A nanobody against a DDE-type integrase/transposase/recombinase

The target was a DDE-type integrase/transposase/recombinase from Apilactobacillus micheneri, possibly a single domain of it. Its site combined a strand, neighbouring helices and adjoining loops.

Target sequence: VLNGNFKSQHFGHKITTDVSEFRYGHNLINQKVYLSPVMDLYSDQIIAYNISSHPTVKFTLVALNKALSIISSKEIQTIVHSDQGIQYQSHEWVNTIKSYN

Starting nanobody: QVQLQESGGGTVQPGGSLKLSCSAAPESNFSSRIMGWFRQAPGQEREFVAGISPNGRIIYYADSVKGRFTISRDNAMNAVYLQMNSVKAEDTAVYYCAAEGDPDDDGGGGVFAYWGQGTQVTVSS

In silico complex, binder last:
């Protein structure tokens, strides 16, 4: 649970999401786990995250969905930034974005 | 079919500003569609620039333009805009307005099915 002020005047206006790869064990390249955090740029706090061994577009959108549900007011505009730009054109992305319409 | 018409392209100096507009026909169901801007420089693949959800609540940008470009929409006017600030030489391209396809459209490789003819932006001193 975040220890930030979610209702500040700037909370939820800009968020970032990215994917980080972590290796575990000493041997096999396929021993990897991925973290998709969503961070609020004004509070510098992680709003939500997801962890998986499969770095799909869906995996990142689970984290984004959690974050967007926490950002309260439908009256604010949220700028989403992601280094995974190809996902912006996917059906999964479109379905996610339209669910908050 | 959704018909899209871009305008506002032209020549601009590095560091300058330019605003692009895109209009959709009234019967386009514009207010229910994700709208976006793409661009294509000579010899390059078309690349995503910015996208905006139907009610404007969710906005997203390519890394190359964040902080410099702003997408907005006016659903009463069936229009989407791209404000380009602090332009760089690498922003030179044909800019395309794009609209999300219909729900039953399988769209090929992406969800944007309707495209304008493009408007040229040239950044030069």

All structures and binding outcomes described here came from computation, and none was measured. Residues are numbered sequentially along each chain, without an antibody scheme.

At the start, the binder's CDR2 paired its backbone with target strand residues T78 and V80 through R57 and I59. Binder I58 lay against target L68 and I97, and binder Y60 against target Y88 and W93. In CDR3, E100 formed a salt bridge with target K98. Each round added mutations to the best design so far.

Round 1 combined S32R, N55S and E100R, which were predicted to be very harmful. No reliable pose emerged. Binder N55 had hydrogen-bonded to target N101, while binder S32 and E100 both lay by target K98. Replacing a salt bridge with two positive charges near that lysine plausibly caused repulsion.

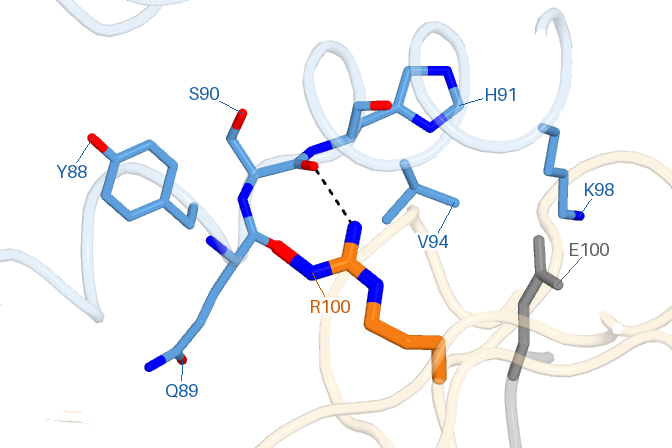
E100R near target H91, V94 and K98, with the old side chain gray, the new one orange and target residues blue. In every panel, a dashed line is a polar contact in that particular model; the discussion ignores those that don't recur across predictions.

Round 2 tried I34Q, R57D and Y60N, and predicted binding diminished sharply. The variant could not be placed with confidence. In CDR1, I34 had covered target V94, I97 and K98, so polar replacements for it and binder Y60 probably suited these largely hydrophobic surfaces poorly. The charge reversal at 57 may have contributed.

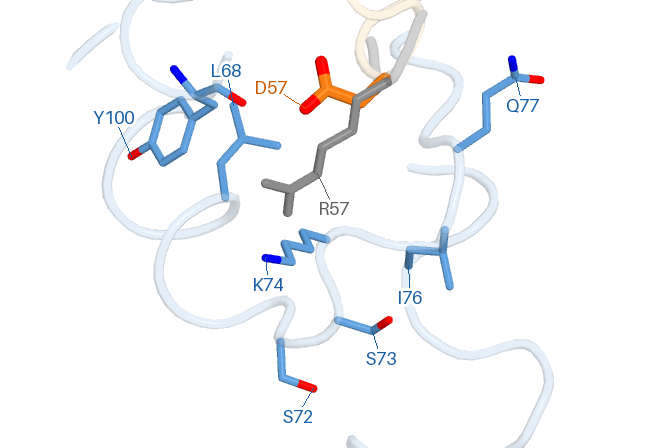
R57D, overlaid on the earlier pose, near target S72, K74, I76 and Q77.

In round 3, S32R and V111K were predicted to be harmful. Binder residue 32 only grazed target K98 in either form. In CDR3, V111 had rested on target H91 and V94, whereas lysine merely brushed V94, suggesting that a long, charged side chain fitted this helical patch less well. The starting design was retained.

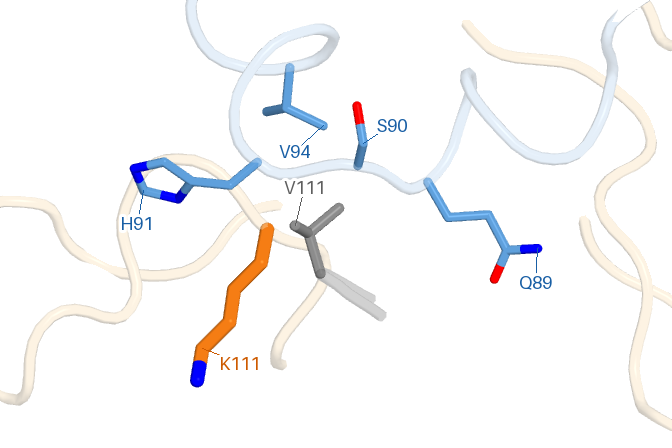
V111K beside target Q89, S90, H91 and V94.

Round 4 introduced I34V and D105E, which were predicted to boost binding. The smaller valine kept target V94 and K98 but gave up I97, which binder Y60 now reached. Binder I58 gained target Y100, and binder E100 replaced V111 against target V94. CDR3 residue 105 had no lasting contact before or after, so repacking was a plausible explanation, although neither mutation was tested alone. Both were carried forward.

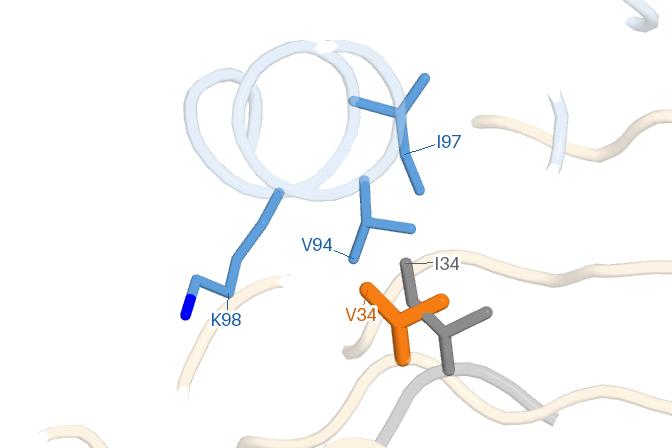
I34V beside target V94, I97 and K98.

Round 5 brought I58L, G101R and F112Y, together predicted to be helpful. Leucine, which branches farther from the backbone than isoleucine, kept target L68, I97 and Y100 and added T78. In CDR3, residue 101 made no steady contact in either form, and residue 112 traded packing against target Q89 for glancing contacts with Y88 and V94. Binder R57 gained hydrogen bonds to the target backbone at S72 and I76, and the backbone of binder S32 bonded to target K98, while binder P54 and N55 lost contacts with target N101. CDR2 may have seated better overall. This became the best design so far.

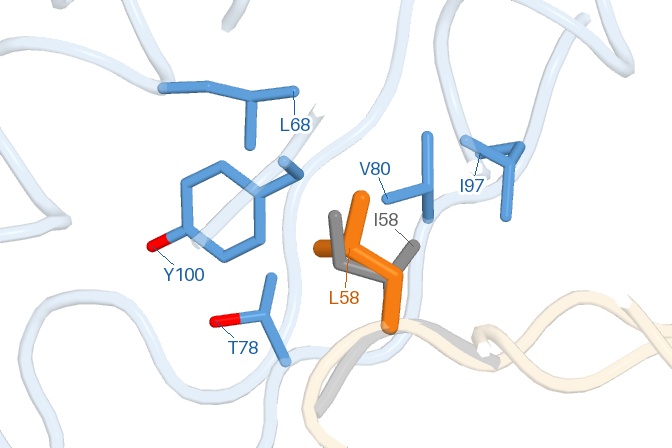
I58L among target L68, T78, V80, I97 and Y100.

In round 6, L58N, G109Y and Y112H were predicted to diminish binding greatly. No dependable pose was found. Binder G109 and Y112 had hardly met the target, making polar asparagine in the mostly hydrophobic surroundings of L58 the likeliest cause.

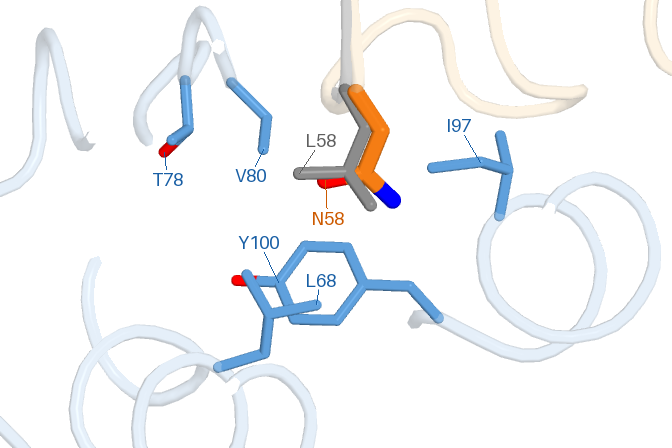
L58N, overlaid on the earlier pose, among target L68, T78, I97 and Y100.

Round 7 changed CDR2 with S53D, R57I and L58V, a set predicted to be strongly harmful. Its placement was uncertain. Aspartate put a charge where serine had touched target I97, isoleucine could not supply arginine's side-chain hydrogen bonds, and valine had less reach than leucine. Any of these could have mattered.

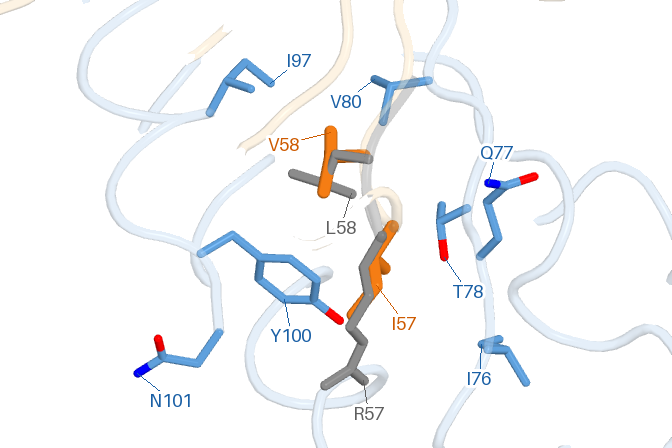
R57I and L58V, overlaid on the earlier pose, near target I76, T78, I97 and Y100.

With G56N, G109Q and G110D, round 8 was predicted to boost binding. In CDR2, N56 kept the backbone hydrogen bond to target Q77 and added one through its amide side chain. The two new CDR3 residues made no persistent contact, and the backbone bond from binder G110 to target N95 disappeared. Elsewhere, binder N55 bonded to the backbone of target Y100 and binder V111 gained target Q89 and V94, while binder S32 and P103 loosened from target K98. The added bonds and packing may have outweighed the losses. All three mutations were kept.

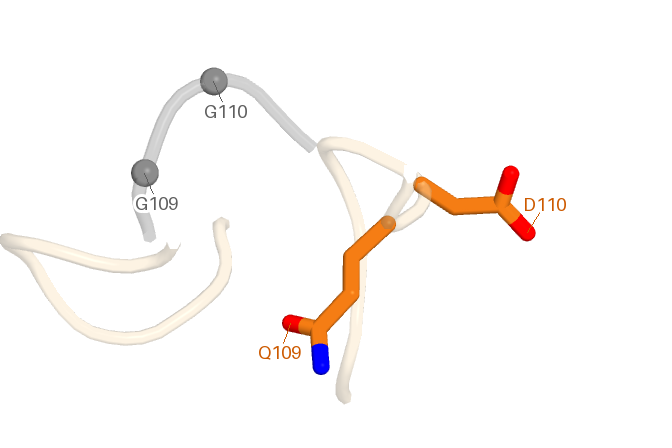
G110D and G109Q, with the old binder overlaid on the new pose and no target residue close enough to draw.

Round 9 tested N56Q, L58Y and R101S, and computed binding fell steeply. There was no trustworthy pose to inspect. The longer glutamine may have misplaced the amide that bonded to target Q77, and tyrosine may have crowded the space between target L68, T78 and I97.

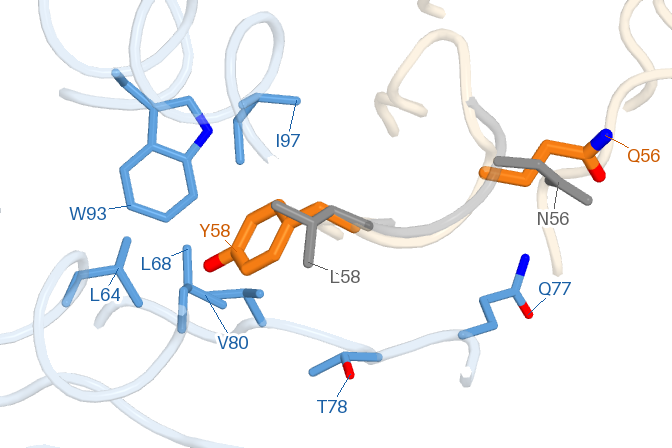
L58Y and N56Q, overlaid on the earlier pose, near target L68, Q77, T78 and I97.

Round 10 joined N56Q to R101I and V111S, and was predicted to be very harmful. The pose was again unresolved. Binder R101 had only skimmed target H91, but V111 had covered target Q89, H91 and V94, and serine offered less nonpolar surface. N56Q, shared with the previous round, also remained suspect.

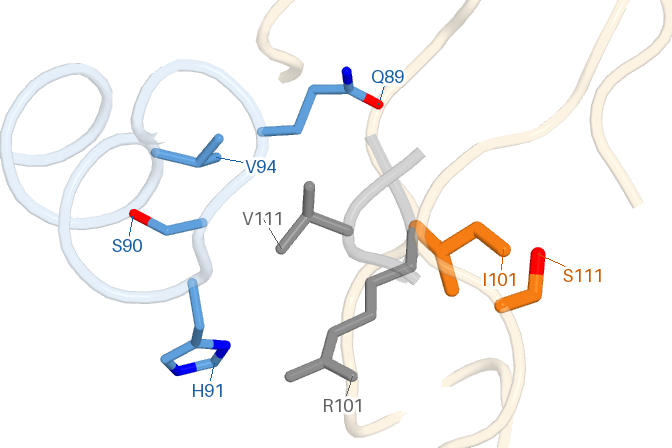
V111S and R101I, overlaid on the earlier pose, near target Q89, H91 and V94.

In round 11, Y60F, P103R and V111L were predicted to diminish binding severely. Binder F60 kept tyrosine's partners and added target L64 and V80. However, R103 in CDR3 brought a positive charge close to target K98, and binder L111 lost target H91. Binder V34, F48 and S53 also lost packing. Repulsion and a looser fit along the helical surface may have outweighed the new contacts.

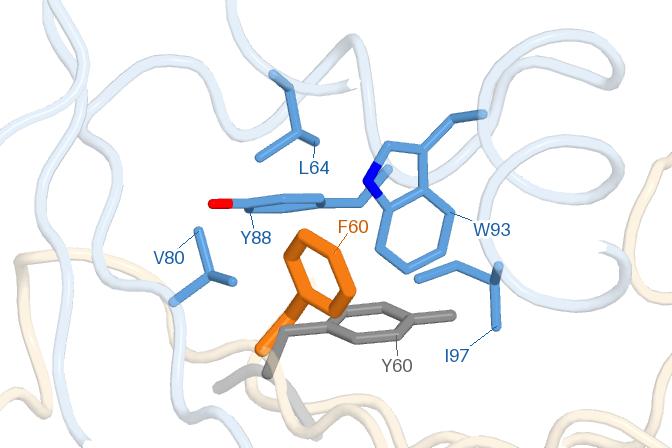
Y60F among target L64, V80, Y88, W93 and I97.

Round 12 combined V34I, N56H and Y60F, with a large predicted loss of binding. Binder I34 regained target I97, but binder H56 lacked the side-chain bond to target Q77, and binder F60 exchanged target W93 for V80. Binder R57 also lost its hydrogen bond to target Y100. The missing polar bonds offered one explanation, though removal of the tyrosine hydroxyl at 60 could also have counted.

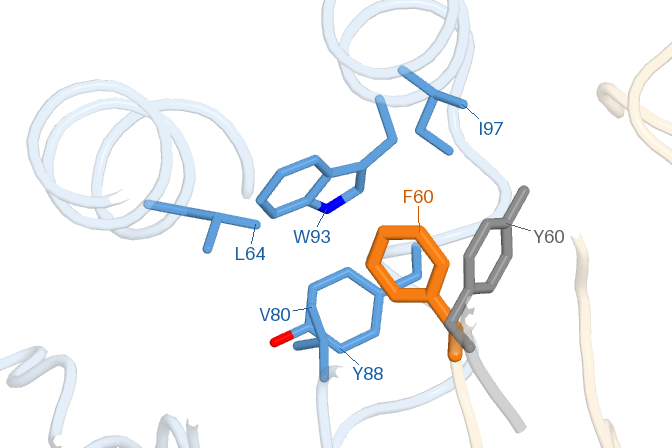
Y60F beside target L64, V80, Y88, W93 and I97.

P103W and V111T, in round 13, were predicted to be highly harmful. No convincing complex resulted. Threonine resembles valine in shape but would bring a hydroxyl to the patch around target V94, while exchanging proline for bulky tryptophan may have reshaped CDR3.

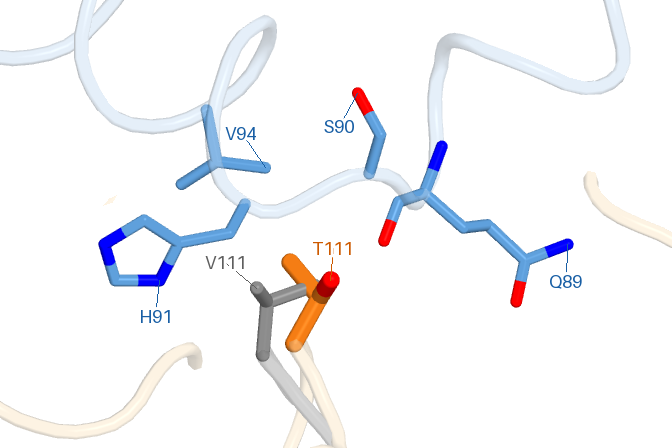
V111T, overlaid on the earlier pose, beside target Q89, H91 and V94.

Round 14 introduced S32W, L58W and E100F, which were predicted to diminish binding drastically. The variant had no reliable placement. Phenylalanine could not form the salt bridge to target K98, and tryptophan was probably too large for the space that binder L58 had filled.

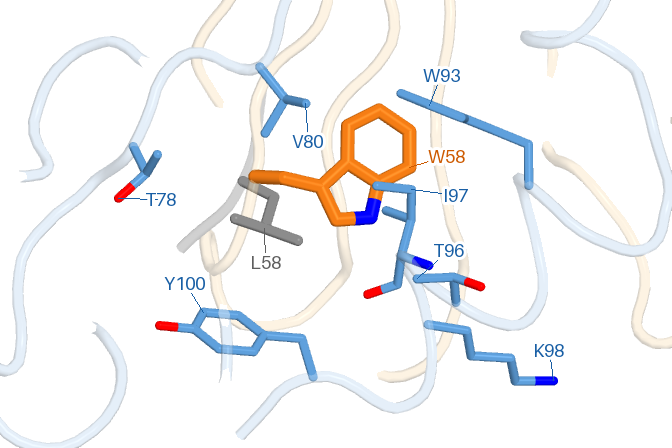
L58W, overlaid on the earlier pose, near target T78, V80, W93 and I97.

Round 15 paired Y60F with Y112E, and the prediction was strongly harmful. No pose was secure. Binder Y112 had only brushed target V94, so its contacts did little to explain the result. All three variants carrying Y60F had fared badly, which cast suspicion on it without isolating it.

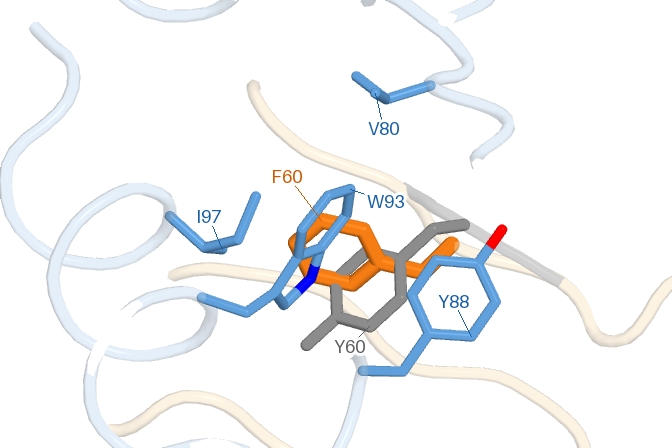
Y60F, overlaid on the earlier pose, among target V80, Y88, W93 and I97.

In round 16, N56D, R57Y and I59E were predicted to diminish binding greatly. The binder could not be positioned confidently. Tyrosine was unlikely to reproduce arginine's bonds to target S72, I76, Y100 and N101, and glutamate put a charge where isoleucine had lain on target Q77 and I79. Together the mutations may have disrupted the strand pairing.

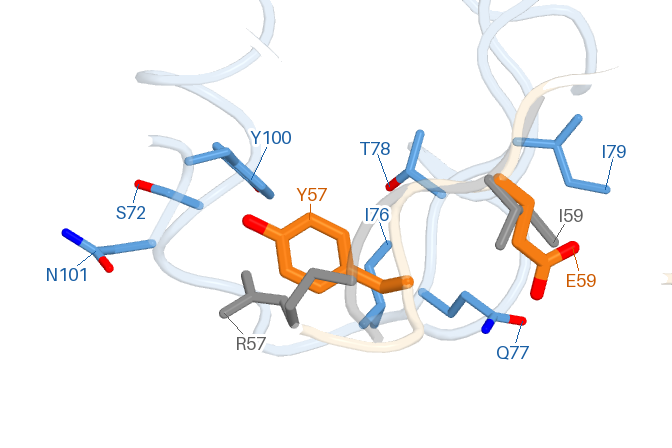
R57Y and I59E, overlaid on the earlier pose, near target S72, Q77, T78, I79 and Y100.

The best design overall came from round 8 and carried I34V, G56N, I58L, G101R, D105E, G109Q, G110D and F112Y. It had a confidently modelled interface and was predicted to bind far better than the start.

Final nanobody: QVQLQESGGGTVQPGGSLKLSCSAAPESNFSSRVMGWFRQAPGQEREFVAGISPNNRLIYYADSVKGRFTISRDNAMNAVYLQMNSVKAEDTAVYYCAAERDPDEDGGQDVYAYWGQGTQVTVSS

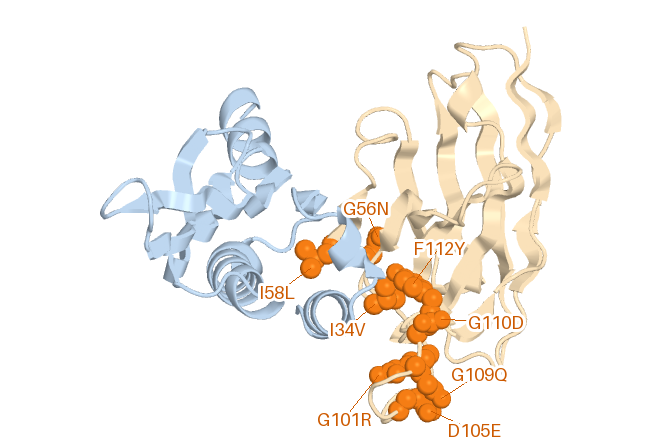
The final complex, with the target pale blue, the binder pale orange and side chains that differ from the start as orange spheres.

Because mutations always came in groups, preferences at single positions remained inferences. The predictions favored a binder whose CDR2 paired with target T78 and V80, with asparagine at 56 bonding to target Q77, arginine at 57 bonding to several backbone groups, and isoleucine at 59 covering target I79. They favored a medium-sized aliphatic residue, leucine, at binder position 58, and tyrosine at 60 against target Y88, W93 and I97. Around target V94 they favored compact valines at binder positions 34 and 111, with an acidic residue at 100 for target K98, while framework F38 and F48 covered target Q89. They disfavored designs that put positive charge near target K98, polar residues at the binder's hydrophobic contacts, large aromatics at 58 or phenylalanine at 60.